Designing an antibody against emfourin

Emfourin, a protealysin inhibitor from an unclassified Frankia, poses a problem of mixed chemistry. The site combines a glycine-rich loop bearing a phenylalanine with strand and helix surfaces where hydrophobic and charged groups sit close together. An antibody Fv must cover the nonpolar patches while satisfying the polar groups it buries.

Target sequence: MRVELERSGGFAGLTLRAVLDTDQLPPDQARKTEAALNTIRWDDQPPSPKGADYYQYQLTVTDPTGRQRSTTLYEPQIPTTLRPLLHQLVARGQLSS

Starting Fv: VH: DVQLQESGPGLVKPSQSLSLTCSVTGYSISIGYLENWIRQFPGNKLEWMGYILNERVIKYNPSLKNRVSITRDTSKNQFFLKLNSVTAEDTARYYCTRYEGYLVYWGQGTLVTVSA VL: DIVMTQSQKFMSTSVGDRVSITCKASQNVGNRLAWYQQKPGQSPKLLIYSASSRATGVPDRFTGSGSGTDFTLTINNMKSEDLADYFCQQLDSLPETFGAGTKLELK

Structure prediction before any mutation:
């Protein structure tokens, strides 16, 4: 599956974009990533926290059939199980305009 | 409990390179926040020198891009400044800083004097 | 580069006063402006980000206002611990640039 991140907000106001294909991961890491993604309530978007005090993480997942799901998480809303994936994505990230 | 601490030589001769280390505790720099170098000249003028987010995202002040490099070692939780071909005009207090979302952390600064 | 101008280098004030420090950008920077306080021998401390948002732990007597090119830091009910240098910083365009600072002094 293809995972896309857009991280926005913050003091410098930068937008960071990253893409990861789980087929490129070691099998154990791919399984953990897919399990973490399954913990997201894709149809139940929590309300945004007050103000612009947090990074905003927009995740888009495309499965092998081409179906897409997306969600927006603010930093306090990120499940602990998802944090390793987000760090990996940010480490691959590049700035977008 | 995030802390940044600058270290390096306080005296550098003209035409040599200035090298500084920022040691970070309380947070892993591999998470991908912005790690900056900012210097303050005599007379209090502040100048942003550059930042590193990851090895693909490094930006420099254009006035310094030919002389400056910023790198990191995530295994030591450190990032580095190298400034080549220094002159007396590079005498300043050098700060490492971090932008963590909307939080901003500053080190104590280290004075670097460029003198023969 | 975007030039940040703090037209008053020094300001004389008294405890209890309302003090306004101005910062002008040479180009529109939207709301991507920060204010810092710096006391002698200390690193700068963030007071205001995004033109008007107070950083954590900053007293509510500090307020930021403005957008675009004209920005103001206001200190209501000035206290002796507020005697310091104040800098603005724009984060809209690289390189990030700072104003030259405004020093608050007692009358």
């Amino acid at each position: 599956m293809r995972v896309e991140l857009e991280r926005s907000g913050g003091f410098a106001g930068l937008t960071l974009r990253a893409v990861l294909d789980t087929d490129q991961l070691p099998p154990d890491q791919a399984r953990k990533t897919e399990a973490a993604l399954n913990t997201i309530r894709w149809d139940d978007q929590p309300p945004s926290p007050k103000g612009a005090d947090y990074y905003q993480y927009q995740l888009t997942v495309t499965d092998p059939t081409g179906r897409q799901r997306s969600t927006t998480l603010y930093e306090p809303q990120i499940p602990t199980t998802l944090r390793p994936l987000l760090h990996q994505l940010v480490a691959r990230g590049q700035l977008s305009s | 409990d995030v802390q940044l601490q600058e270290s390096g030589p306080g005296l550098v001769k003209p035409s040599q390179s200035l090298s500084l280390t920022c040691s970070v505790t309380g947070y892993s720099i591999s998470i991908g926040y912005l790690e900056n170098w900012i210097r303050q000249f005599p007379g209090n003028k502040l100048e942003w020198m550059g930042y590193i987010l990851n090895e693909r995202v490094i930006k420099y002040n254009p006035s310094l891009k030919n002389r400056v490099s910023i790198t990191r070692d995530t295994s030591k939780n450190q990032f580095f400044l190298k400034l080549n071909s220094v002159t007396a005009e590079d005498t300043a207090r050098y700060y490492c800083t971090r932008y963590e979302g909307y939080l901003v952390y500053w080190g104590q600064g280290t004075l670097v004097t460029v003198s023969a | 580069d975007i030039v940040m101008t703090q037209s008053q280098k020094f300001m004389s004030t008294s405890v209890g006063d309302r003090v306004s420090i101005t910062c002008k950008a040479s180009q529109n920077v939207g709301n991507r402006l920060a204010w810092y306080q710096q006391k002698p021998g200390q690193s700068p401390k963030l007071l205001i980000y995004s033109a008007s948002s107070r950083a954590t732990g900053v007293p509510d007597r500090f307020t930021g206002s403005g957008s675009g090119t004209d920005f103001t830091l206001t200190i209501n009910n000035m206290k002796s611990e507020d005697l310091a240098d104040y800098f603005c910083q724009q984060l809209d365009s690289l390189p990030e640039t700072f104003g030259a600072g405004t020093k608050l002094e007692l009358k």

All structures and binding effects here are computed, and only experiments could confirm them. Binder residues are marked HC (heavy chain) or LC (light chain) and numbered sequentially along each chain; unmarked residues belong to the target. Each round edits the parent sequence, the best design so far.

1. Does HC Y102N, in CDR-H3, bind more tightly than the parent sequence? Result: No, predicted binding is weaker. The tyrosine lies across G9, G10, F11, A52, D53 and Y54, hydrogen-bonding to the G10 and A52 backbones. Asparagine touches only G10 and D53 and bonds to the F11 backbone, while LC Q89 loses F11. A small amide probably cannot replace the ring's broad coverage.

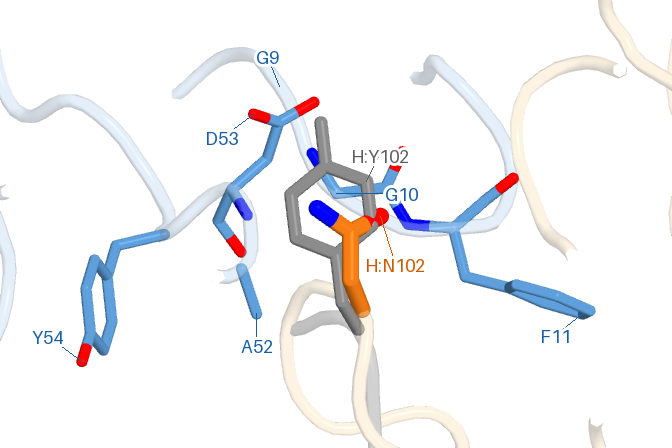
HC Y102N near G10, F11, D53 and Y54, with the old side chain gray, the new one orange and target residues blue. The close-ups each come from a single predicted structure, whose polar contacts are dashed; the discussion ignores those that don't recur across predictions.

2. How does binding shift, if at all, with HC I31Y in CDR-H1? Result: It hardly shifts in the prediction, so the parent sequence stays. Both side chains rest against H87 on a target helix, and the larger ring finds no new partner.

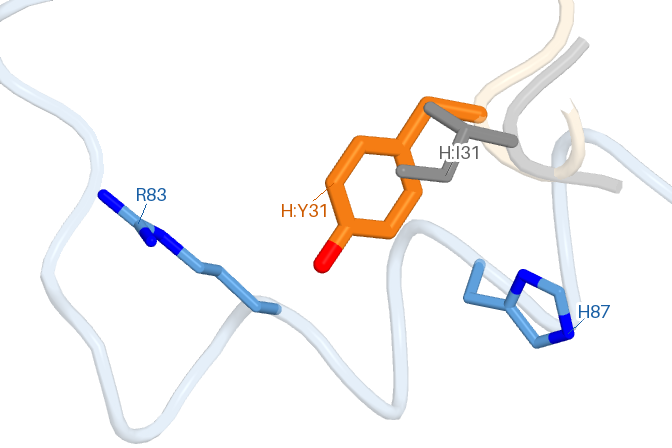
HC I31Y beside target R83 and H87.

3. Does combining HC G32K in CDR-H1 with HC Y99L in CDR-H3 hurt binding? Result: Yes, predicted binding suffers badly. In the parent sequence, the HC G32 backbone hydrogen-bonds to R7, and HC Y99 contacts F11 and A12. The variant cannot be placed reliably on the target. Lysine might crowd or repel R7, and leucine might cover F11 poorly, but neither edit can be singled out.

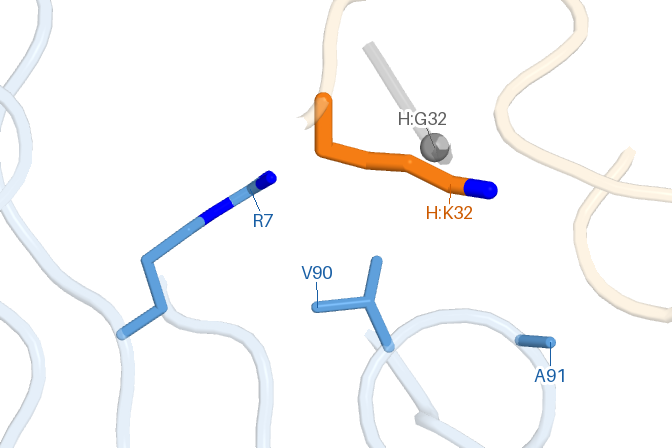
HC G32K with target R7, V90 and A91.

4. Can I order LC L91V, in CDR-L3, without losing binding? Result: Yes, binding is predicted to improve, and the edit joins the parent sequence. Valine keeps leucine's contacts with F11 and A12, while LC Y49 now leans against D53. The shorter side chain may let the loop settle differently, though the contacts explain little.

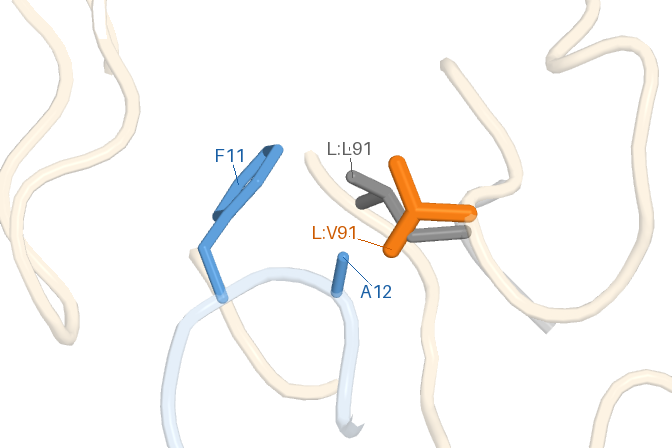
LC L91V next to target F11 and A12.

5. Does HC Y102K tighten binding? Result: No, modelled binding weakens. Lysine still touches G9, G10 and D53 and makes a backbone-to-backbone hydrogen bond with D53, but no salt bridge. The Y54 contact and the bond to G10 disappear, and contacts elsewhere reshuffle. A flexible chain seems a poor substitute for a flat ring here.

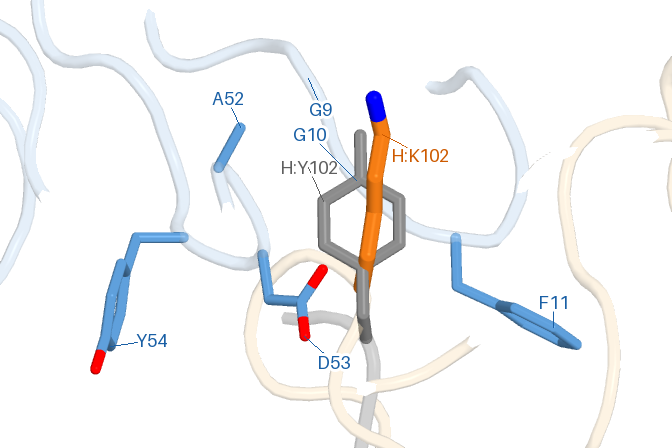
HC Y102K near target G9, G10, D53 and Y54.

6. Which way, if any, does HC S30P in CDR-H1 move binding? Result: Upward, by prediction, and the edit is carried forward. Serine has no lasting target contact, and proline only grazes E75 and R83. Its neighbors change more: backbone hydrogen bonds form from HC I29 to R83 and from HC I31 to R7 and E75, while HC Y33 lets go of Y55 and E75. Proline restricts the backbone, so it plausibly helps by reshaping the loop.

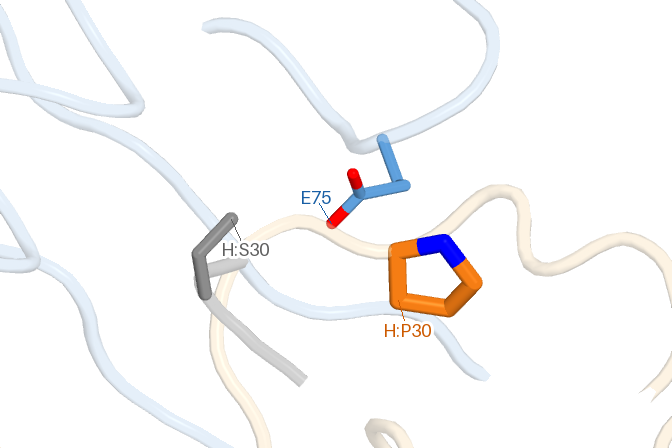
HC S30P near target E75, with the old binder laid onto the new pose.

7. Before I order HC P30R with HC G101K in CDR-H3, does the pair cost binding? Result: Yes, predicted binding suffers, and the parent sequence stands. Lysine keeps glycine's backbone bond with F11, engages Y55 and forms a salt bridge with E75. Arginine, however, finds no stable partner, and the backbone bonds gained in round 6 vanish. Losing that loop arrangement may outweigh the salt bridge, although the edits are not tested separately.

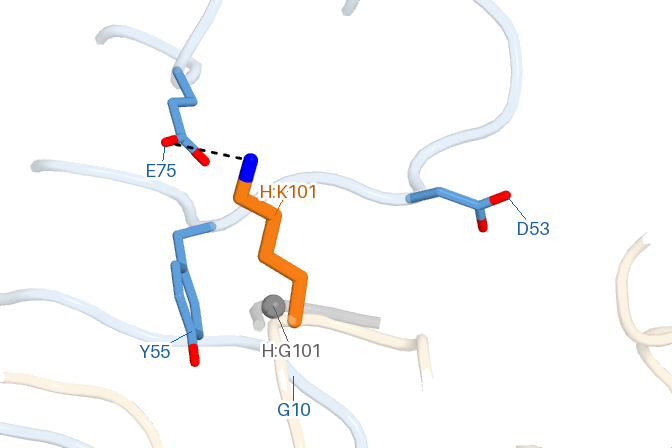
HC G101K with target G10, D53, Y55 and E75.

8. Can I order HC I31L without giving up binding? Result: Yes, binding is expected to hold steady, leaving the parent sequence unchanged. Isoleucine now nestles among R83, L86, H87 and V90. Leucine keeps L86, H87 and the backbone bond to E75, gains Y57, and loses R83, V90 and the bond to R7. This patch appears to accept either hydrophobic shape.

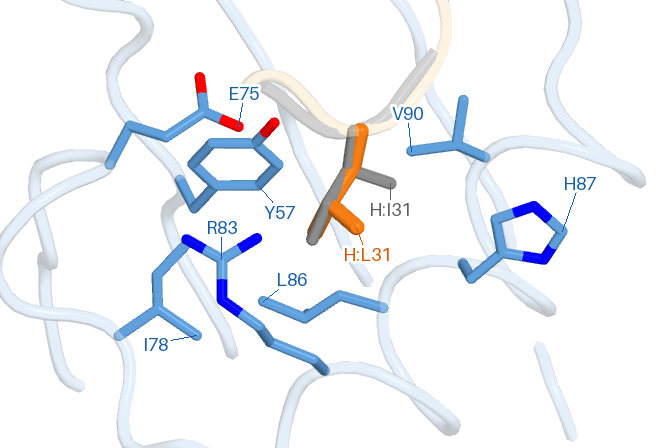
HC I31L among target Y57, E75, R83, L86, H87 and V90.

9. Does HC E35K, at the end of CDR-H1, give tighter binding? Result: No, computed binding is far weaker. Neither residue makes sustained contact with the target, yet in CDR-H2, HC N54 loses its bond to G93 and HC R56 loses R92 and Q94. Reversing the charge may disturb the support beneath the binding loops; direct contacts do not explain so large a drop.

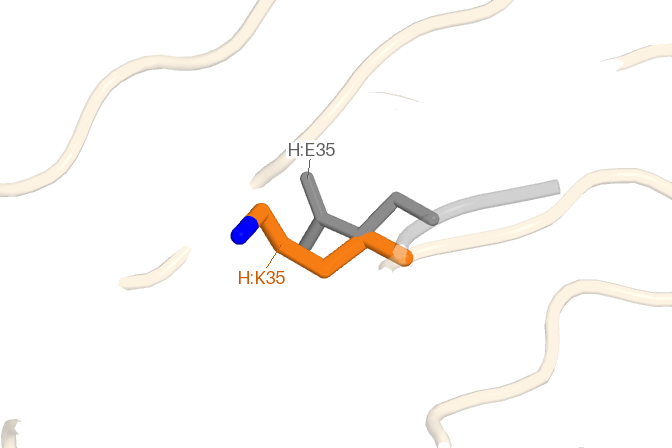
HC E35K, with no target residue close enough to be drawn.

10. How does binding respond to HC R56Q in CDR-H2? Result: It barely moves in the model, and the edit is not kept. Arginine touches R92 and Q94 and hydrogen-bonds to the R92 backbone. Glutamine retains only Q94, suggesting that the bond adds little overall.

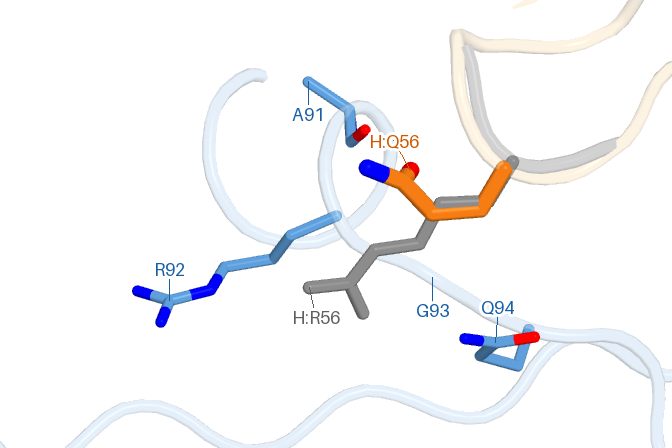
HC R56Q beside target A91, R92, G93 and Q94.

11. Does HC R56V harm binding? Result: No, it is predicted to be essentially neutral, so arginine stays. Valine likewise gives up R92 and keeps Q94. Since charged, polar and nonpolar side chains fare alike, this position seems permissive.

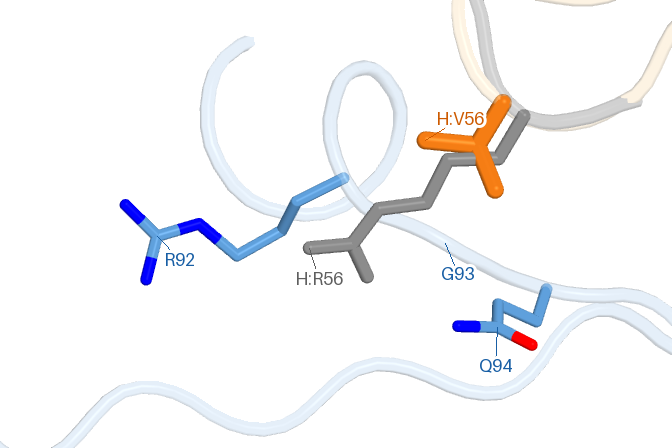
HC R56V beside target R92, G93 and Q94.

12. Can I order HC Y102H without worrying about binding? Result: No, modelled binding drops. Histidine touches A52 and D53 but loses G9, G10, Y54 and the hydrogen bond to G10. Aromaticity alone seems insufficient; tyrosine's reach and hydroxyl probably matter.

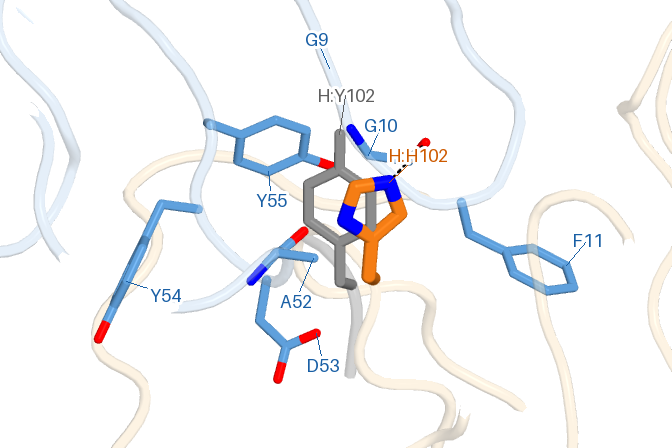
HC Y102H near target G10, A52, D53 and Y54.

13. Do HC I29L and HC I31T together strengthen binding? Result: No, predicted binding is weaker. Leucine only brushes Y57, E75 and R83, losing isoleucine's backbone bond to R83. Threonine trades the R83, L86, H87 and V90 patch and both backbone bonds for a contact with A91. HC Y33 regains Y55 and E75, suggesting that the loop slips toward its earlier arrangement. Either edit could be responsible.

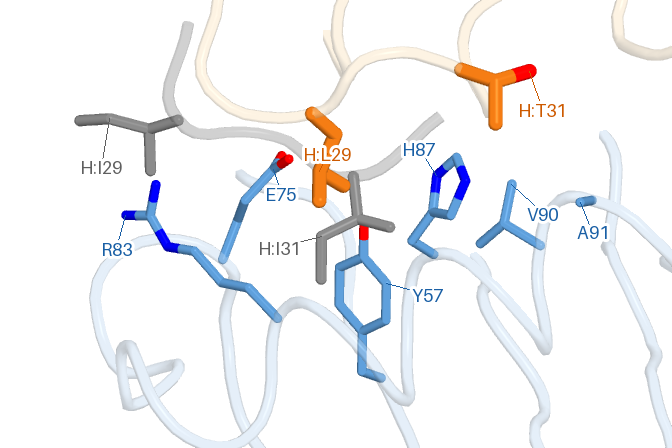
HC I29L and HC I31T near target E75, R83, H87 and A91, with the old binder laid onto the new pose.

14. How does binding shift with HC L53F in CDR-H2 plus HC L103N in CDR-H3? Result: It shifts upward in the prediction, and both edits enter the parent sequence. Where leucine touches only L16, phenylalanine spans L16, V90 and L95. HC position 103 stays clear of the target, and a few other contacts go, including the HC I31 bond to E75. Fuller coverage of the hydrophobic patch is an attractive explanation, but the credit belongs to the pair.

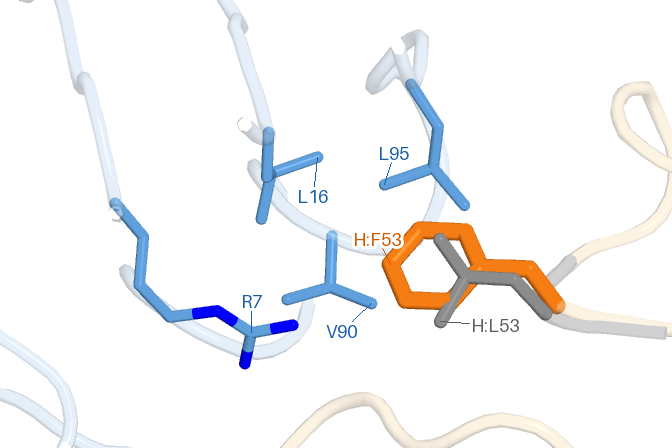
HC L53F with target R7, L16, V90 and L95.

15. Does HC Y102G hurt binding? Result: Yes, computed binding suffers. Glycine merely skims G10, F11 and D53, losing tyrosine's close fit and its bond to G10. As with the other substitutions here, the loop seems to miss that ring.

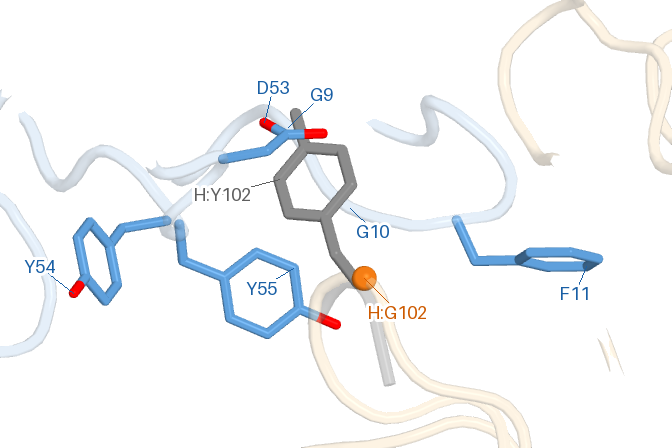
HC Y102G near target G10, F11, D53 and Y54.

16. Can I order LC V91L without losing binding? Result: Yes, predicted binding holds steady, and valine remains. Both residues contact F11 and A12. Reversing round 4 costs nothing evident here, so valine's advantage may depend on the surrounding sequence.

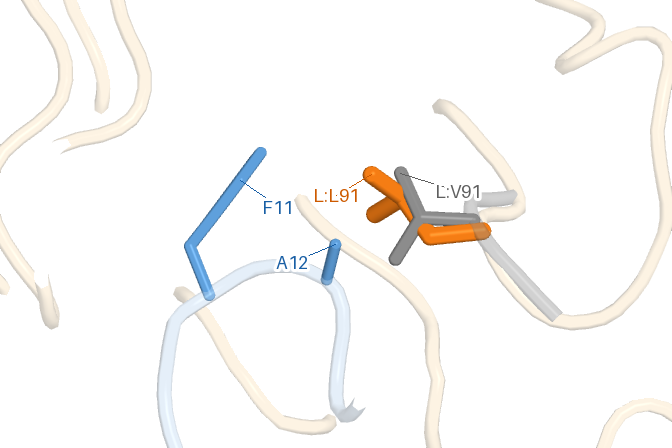
LC V91L next to target F11 and A12.

The best design overall comes from round 14 and carries HC S30P, HC L53F, HC L103N and LC L91V. It has a confidently modelled interface and is predicted to bind far better than the start.

Final Fv: VH: DVQLQESGPGLVKPSQSLSLTCSVTGYSIPIGYLENWIRQFPGNKLEWMGYIFNERVIKYNPSLKNRVSITRDTSKNQFFLKLNSVTAEDTARYYCTRYEGYNVYWGQGTLVTVSA VL: DIVMTQSQKFMSTSVGDRVSITCKASQNVGNRLAWYQQKPGQSPKLLIYSASSRATGVPDRFTGSGSGTDFTLTINNMKSEDLADYFCQQVDSLPETFGAGTKLELK

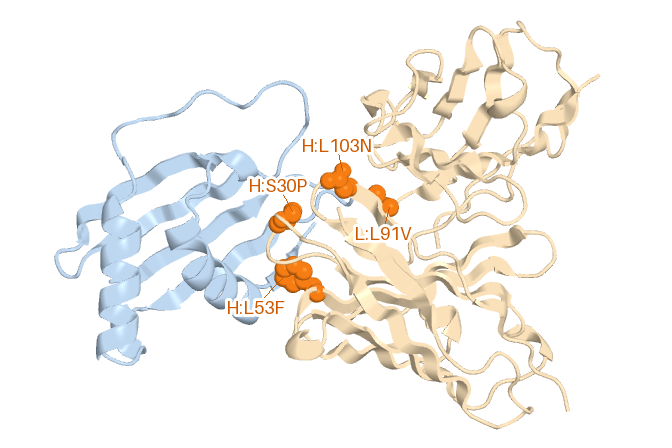
The final complex, with the target pale blue, the binder pale orange and side chains that differ from the start as orange spheres.

What does emfourin want from a binder? The predictions favor enclosing F11 with aromatic and aliphatic side chains from HC Y99, HC V104, LC A34, LC L46, LC Y49 and valine or leucine at LC 91, with tyrosine at HC 102 covering the neighboring loop surface. They favor proline at HC 30, apparently to present CDR-H1 backbone to R7 and R83, and isoleucine or leucine at HC 31 against L86 and H87. Phenylalanine at HC 53, tested only with HC N103, covers L16, V90 and L95, while HC N54 bonds to target backbone and HC 56 tolerates varied chemistry.

The predictions argue against replacing HC Y102, reversing the charge of HC E35, and the HC pairs G32K with Y99L, P30R with G101K, and I29L with I31T.